Scientist: The target is FAD assembly factor SdhE from Hyphomicrobiales: MNSQDVRLKRAYYRACHRGTKEMDWMLGRFAGAALETMNHDDLTTFEELIALPEPLIDAMLKGAAHADGSMADMIARIRRHHGMDTPTA

The starting minibinder is: MSEEEIEYVKNDVRIYKRLLKKYFEEGLAKFFSLKILEAWLRELRKDYGEALELREENKDASEEVRKLIEEYLKVLKEMIRKVEKEIRKLQ

Colleague: Every structure and binding effect here is a computational prediction, not a measurement.

Scientist: With glutamate in place of the binder's Tyr8, is less affinity predicted?

Colleague: No, more, and this candidate becomes the baseline. Tyrosine rests against target Arg10 from the first helix. Glutamate keeps that contact and adds a salt bridge, though the gain may simply reflect a flexible, polar side chain suiting this spot.

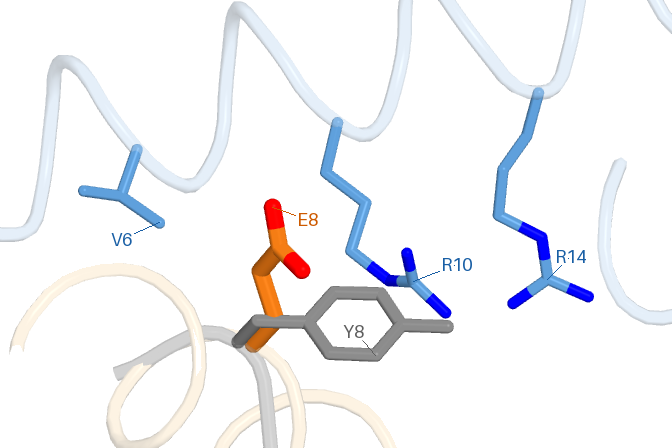
Glutamate (orange) replaces binder Tyr8 (gray) near target Val6, Arg10 and Arg14 (blue). In every panel, a dashed line is a polar contact in that particular model; the text follows the consensus of the predictions, so the two can differ.

Scientist: Is the binder improved by threonine in place of Asn11?

Colleague: It appears not; predicted binding worsens sharply. Asparagine hydrogen-bonds to target Glu47, which the shorter-reaching threonine only grazes. Binder Arg14 also loses its salt bridge to that glutamate, and a new one between binder Lys22 and target Asp68 evidently cannot compensate.

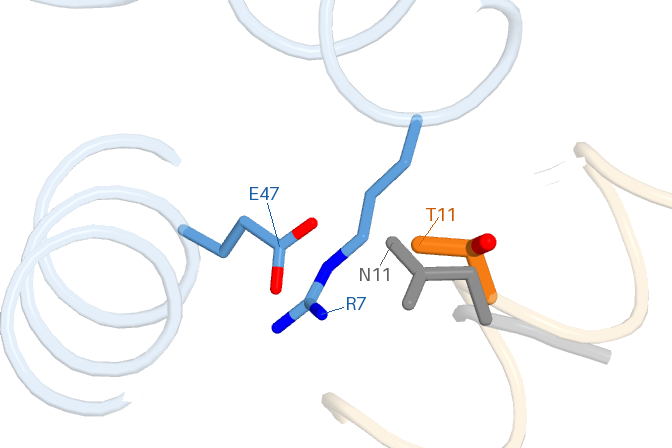
Threonine replaces binder Asn11 near target Arg7 and Glu47.

Scientist: Up, down or flat: binding with that threonine, tryptophan in place of Phe32 and lysine in place of Glu78?

Colleague: Far down, as modelled. The hydrogen bond to target Glu47 is missing again. Tryptophan preserves the binder loop's contact with target Leu56, while position 78, on the third helix, stays out of the interface. Threonine alone could account for the loss.

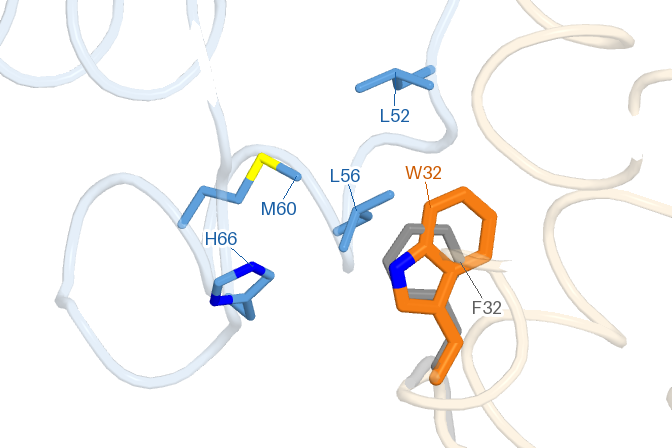
Tryptophan replaces binder Phe32 near target Leu52, Leu56, Met60 and His66.

Scientist: Does a candidate with tryptophan in place of Glu8, aspartate in place of Leu19 and leucine in place of Phe32 retain less affinity?

Colleague: Yes, far less is predicted, and its placement becomes uncertain. The original residues meet target Arg10, Glu48 and Leu56, respectively. Aspartate might repel target Glu48, but no swap can be singled out.

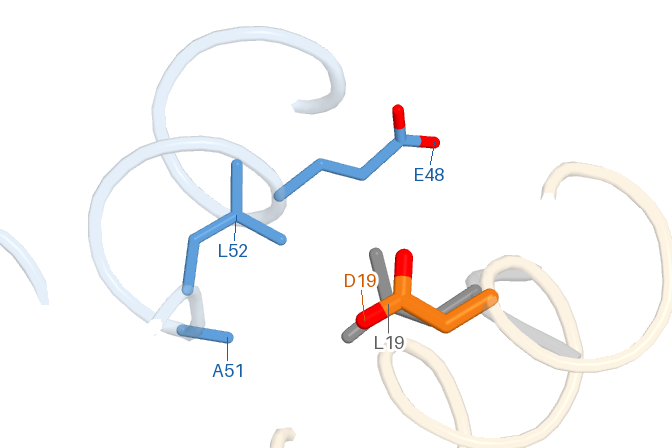
Aspartate replaces binder Leu19 near target Glu48, Ala51 and Leu52, overlaid on the baseline's pose.

Scientist: Does tryptophan in place of Phe32 help on its own?

Colleague: It appears not; computed binding is much worse. Either ring touches target Leu56, but the distant hydrogen bond between binder Asn11 and target Glu47 disappears. Perhaps the larger ring shifts how the binder sits.

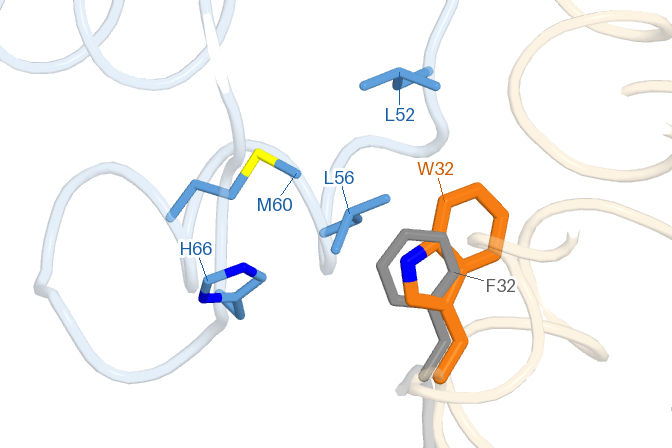
Tryptophan replaces binder Phe32 beside target Leu52, Leu56, Met60 and His66.

Scientist: Up, down or flat after arginine in place of Glu8?

Colleague: About flat in the prediction, so glutamate stays. Arginine still lies against target Arg10, although like charges replace the salt bridge. That suggests the bridge is dispensable, and a flexible, polar side chain of either charge serves.

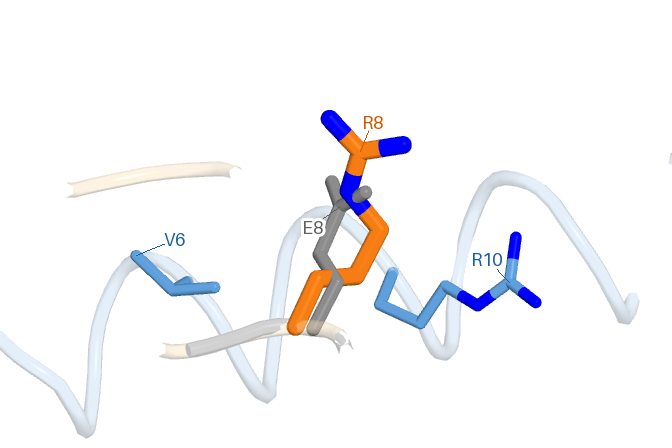
Arginine replaces binder Glu8 near target Val6 and Arg10.

Scientist: Is less affinity retained with valine in place of Glu43?

Colleague: Yes, less is expected. Glutamate reaches from the second helix to target Pro53, while valine makes no lasting contact. A short, nonpolar branch probably suits this site poorly, with target Arg18 nearby.

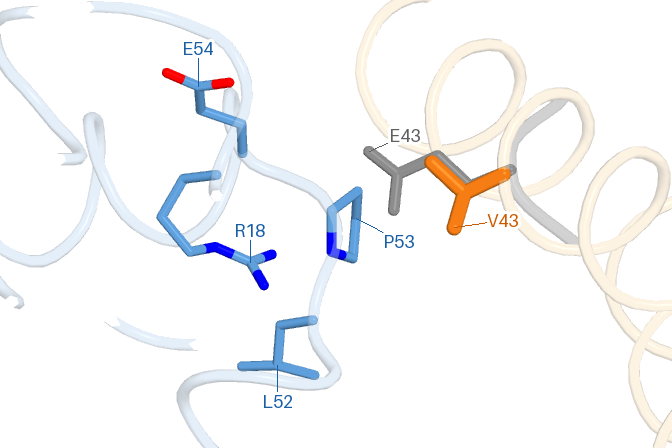
Valine replaces binder Glu43 near target Arg18, Leu52, Pro53 and Glu54.

Scientist: Is the binder improved by leucine in place of Glu8, lysine in place of Arg18 and arginine in place of Lys22?

Colleague: It appears not; predicted binding worsens. Leucine touches target Val6 and Arg10 without a salt bridge. Lysine stays against target Thr44 and Glu48 but loses the bridge to the latter. The new arginine keeps its own bridge there, hydrogen-bonds to target Ser70 and touches Met71. The lost charge pairs may outweigh those additions.

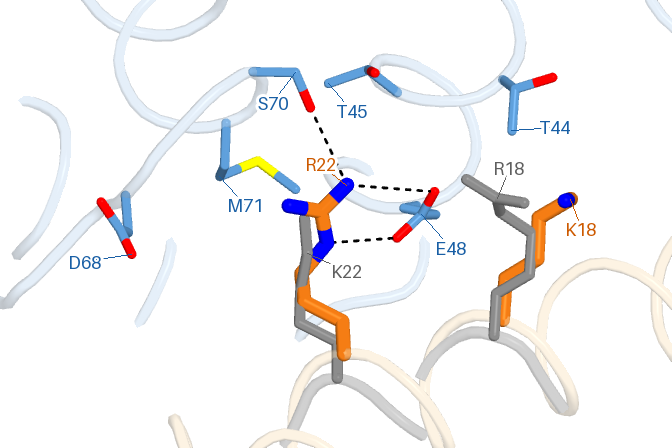
Arginine replaces binder Lys22 and lysine replaces binder Arg18 near target Thr44, Thr45, Glu48, Asp68, Ser70 and Met71.

Scientist: Which way does binding go with valine in place of Tyr23?

Colleague: Down, by prediction. Tyrosine's ring covers target Leu52, which valine hardly reaches. Contacts rearrange elsewhere too: binder Leu19 gains target Ala51, but binder Asn11 loses its hydrogen bond. The ring probably helps seat the first helix.

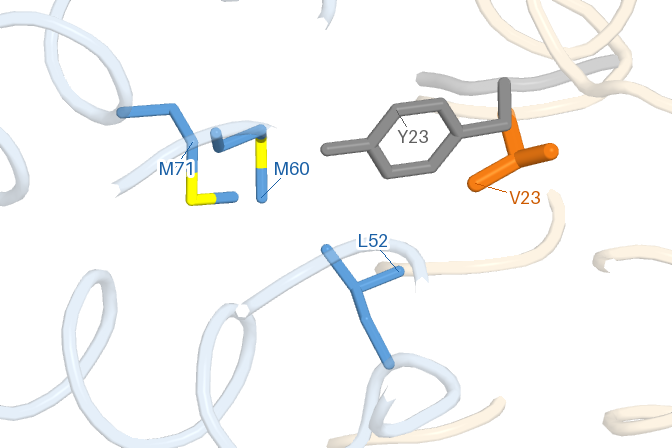
Valine replaces binder Tyr23 near target Leu52, Met60 and Met71.

Scientist: Does leucine in place of Asp12 leave less affinity?

Colleague: Yes, much less in the model. Aspartate forms a salt bridge with target Arg10, whereas leucine merely leans against target Arg14. New bridges form elsewhere, but the binder's own Arg14 loses target Glu47. This basic patch seems to favor an acid at position 12.

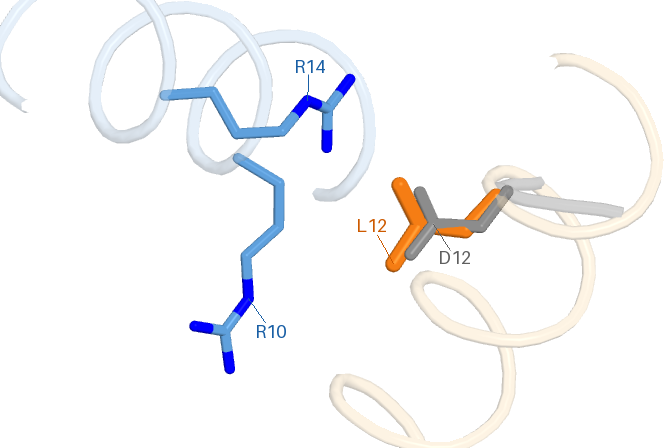
Leucine replaces binder Asp12 near target Arg10 and Arg14.

Scientist: Is there an improvement with histidine in place of Arg18 and isoleucine in place of both Phe32 and Glu43?

Colleague: It appears not; computed binding declines. Histidine trades the salt bridge to target Glu48 for a hydrogen bond and loses target Thr44. The isoleucines keep contact with target Leu56 and Pro53, but binder Asn11 loses its hydrogen bond. Any of the swaps could contribute.

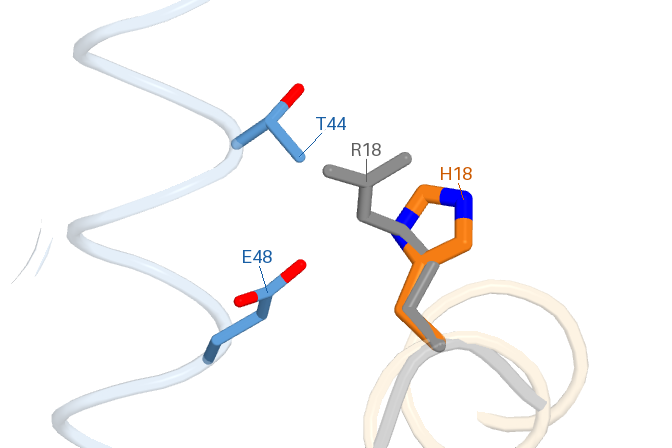
Histidine replaces binder Arg18 near target Thr44 and Glu48.

Scientist: Up, down or flat with glutamate in place of Asp12 and tyrosine in place of both Ile15 and Ile36?

Colleague: Steeply down, as predicted, with no reliable binding arrangement. In the baseline, Asp12 pairs with target Arg10, Ile15 lies against target Glu47 and Glu48, and Ile36 against target Pro55 and Leu56. Each replacement is larger, so crowding is plausible but unproven.

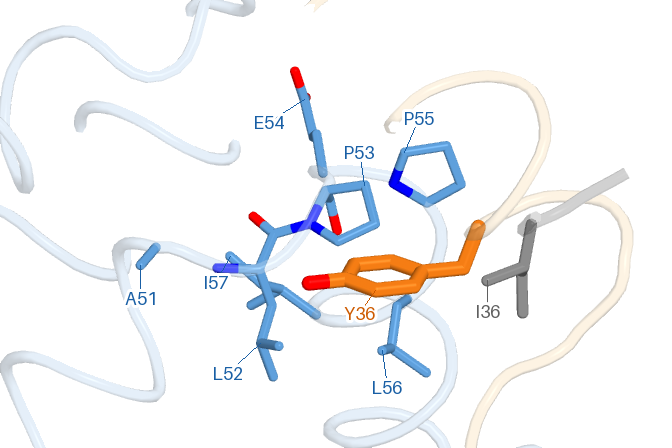
Tyrosine replaces binder Ile36 near target residues Ala51 through Ile57, overlaid on the baseline's pose.

Scientist: Does a candidate with valine in place of Ile15 hold less affinity?

Colleague: Yes, less is predicted. One carbon smaller, valine keeps target Glu47 but loses Glu48. Binder Arg18 gains a bridge to target Glu47 while approaching the like-charged target Arg7. Isoleucine apparently fills the space along both glutamates better.

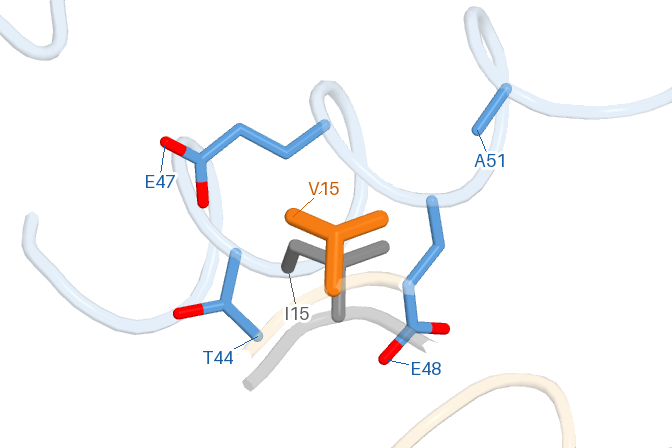
Valine replaces binder Ile15 near target Thr44, Glu47, Glu48 and Ala51.

Scientist: Is the binder improved by aspartate in place of Glu7?

Colleague: It appears not; the prediction hardly changes, and glutamate stays. Glutamate rests against target Val6, while aspartate just brushes target Ser3 and Val6. This edge of the interface seems to tolerate modest shortening.

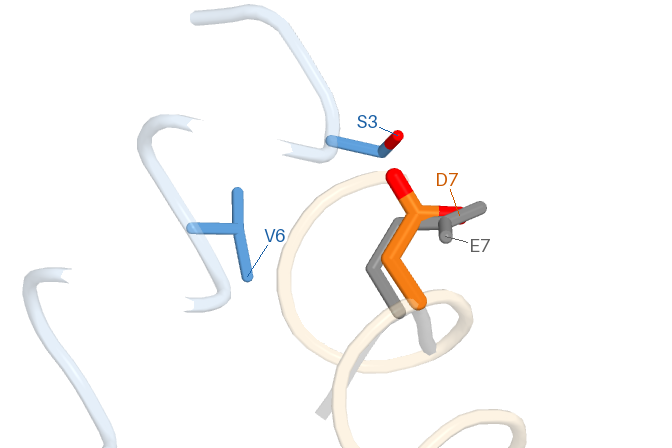
Aspartate replaces binder Glu7 near target Ser3 and Val6.

Scientist: Up, down or flat with leucine in place of both Lys22 and Trp40, and isoleucine in place of Phe32?

Colleague: Far down in the model, which cannot place this candidate with confidence. The swaps remove the charge paired with target Glu48 and the rings covering target Leu52, Pro53 and Leu56. Their separate costs are unknown.

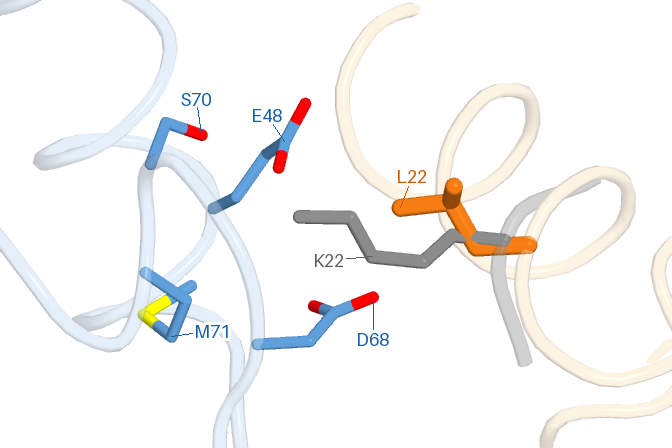
Leucine replaces binder Lys22 near target Glu48, Asp68, Ser70 and Met71, overlaid on the baseline's pose.

Scientist: Does phenylalanine in place of Glu43 leave less affinity?

Colleague: Yes, far less is expected. The ring loses glutamate's contact with target Pro53 and only skims target Ala51. Together with the valine result, that suggests a preference for a flexible, polar side chain.

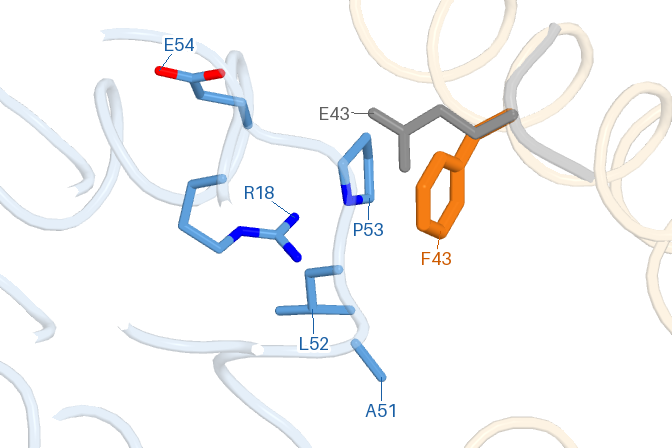
Phenylalanine replaces binder Glu43 near target Arg18, Ala51, Leu52, Pro53 and Glu54.

Scientist: Does glycine in place of Glu7 improve the binder?

Colleague: It appears not; predicted binding worsens. With no side chain, the contact with target Val6 vanishes. Since aspartate is tolerated with so little contact, glycine's tendency to loosen helices may also matter.

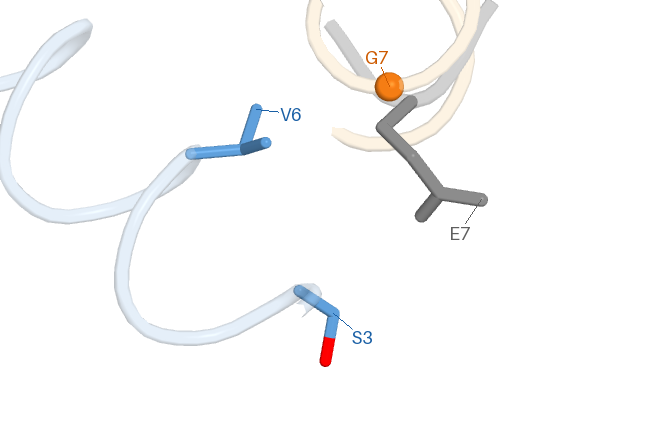
Glycine replaces binder Glu7 near target Ser3 and Val6.

Scientist: Up, down or flat with isoleucine in place of Glu7, alanine in place of Leu20 and serine in place of Ala39?

Colleague: Up, by prediction, so this becomes the baseline. Isoleucine lies against target Ser3 as well as Val6, a plausible nonpolar partner. Position 20 makes no lasting target contact, and serine keeps alanine's contact with target Pro55. Binder Arg14 gains a hydrogen bond to target Thr44, while binder Glu43 leaves target Pro53. No swap can take sole credit.

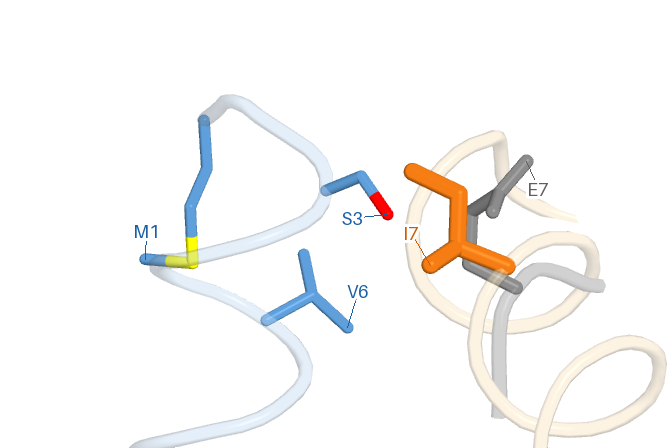
Isoleucine replaces binder Glu7 near target Met1, Ser3 and Val6.

Scientist: Which design is best overall?

Colleague: That one, which carries Ile7, Glu8, Ala20 and Ser39 and is predicted to bind better than the start, with a confidently modelled interface: MSEEEIIEVKNDVRIYKRLAKKYFEEGLAKFFSLKILESWLRELRKDYGEALELREENKDASEEVRKLIEEYLKVLKEMIRKVEKEIRKLQ

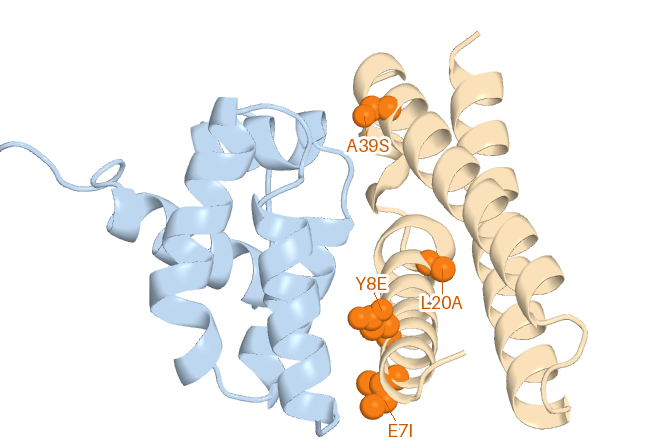
The final complex shows the target in pale blue, the binder in pale orange and side chains changed from the start as orange spheres.

Scientist: What does this target want from a binder?

Colleague: The predictions favor a first helix matched to the target's charges. Binder Asp12 pairs with target Arg10 and Arg14, binder Asn11 and Arg14 hold target Glu47, and binder Arg18 and Lys22 pair with target Glu48, with Ile15 lying along both glutamates. Position 8 accepts a flexible, polar residue of either charge.

They also favor covering target Leu52, Pro53, Pro55 and Leu56 with the binder's Tyr23, Phe32, Ile36 and Trp40, although the last two change only alongside other swaps. Binder Glu43 is worth keeping, and in the final design it pairs with target Arg18.

On the binder, the predictions argue against threonine at 11, leucine at 12, shrinking Ile15 or Tyr23, enlarging Phe32, nonpolar replacements for Glu43 and glycine at 7.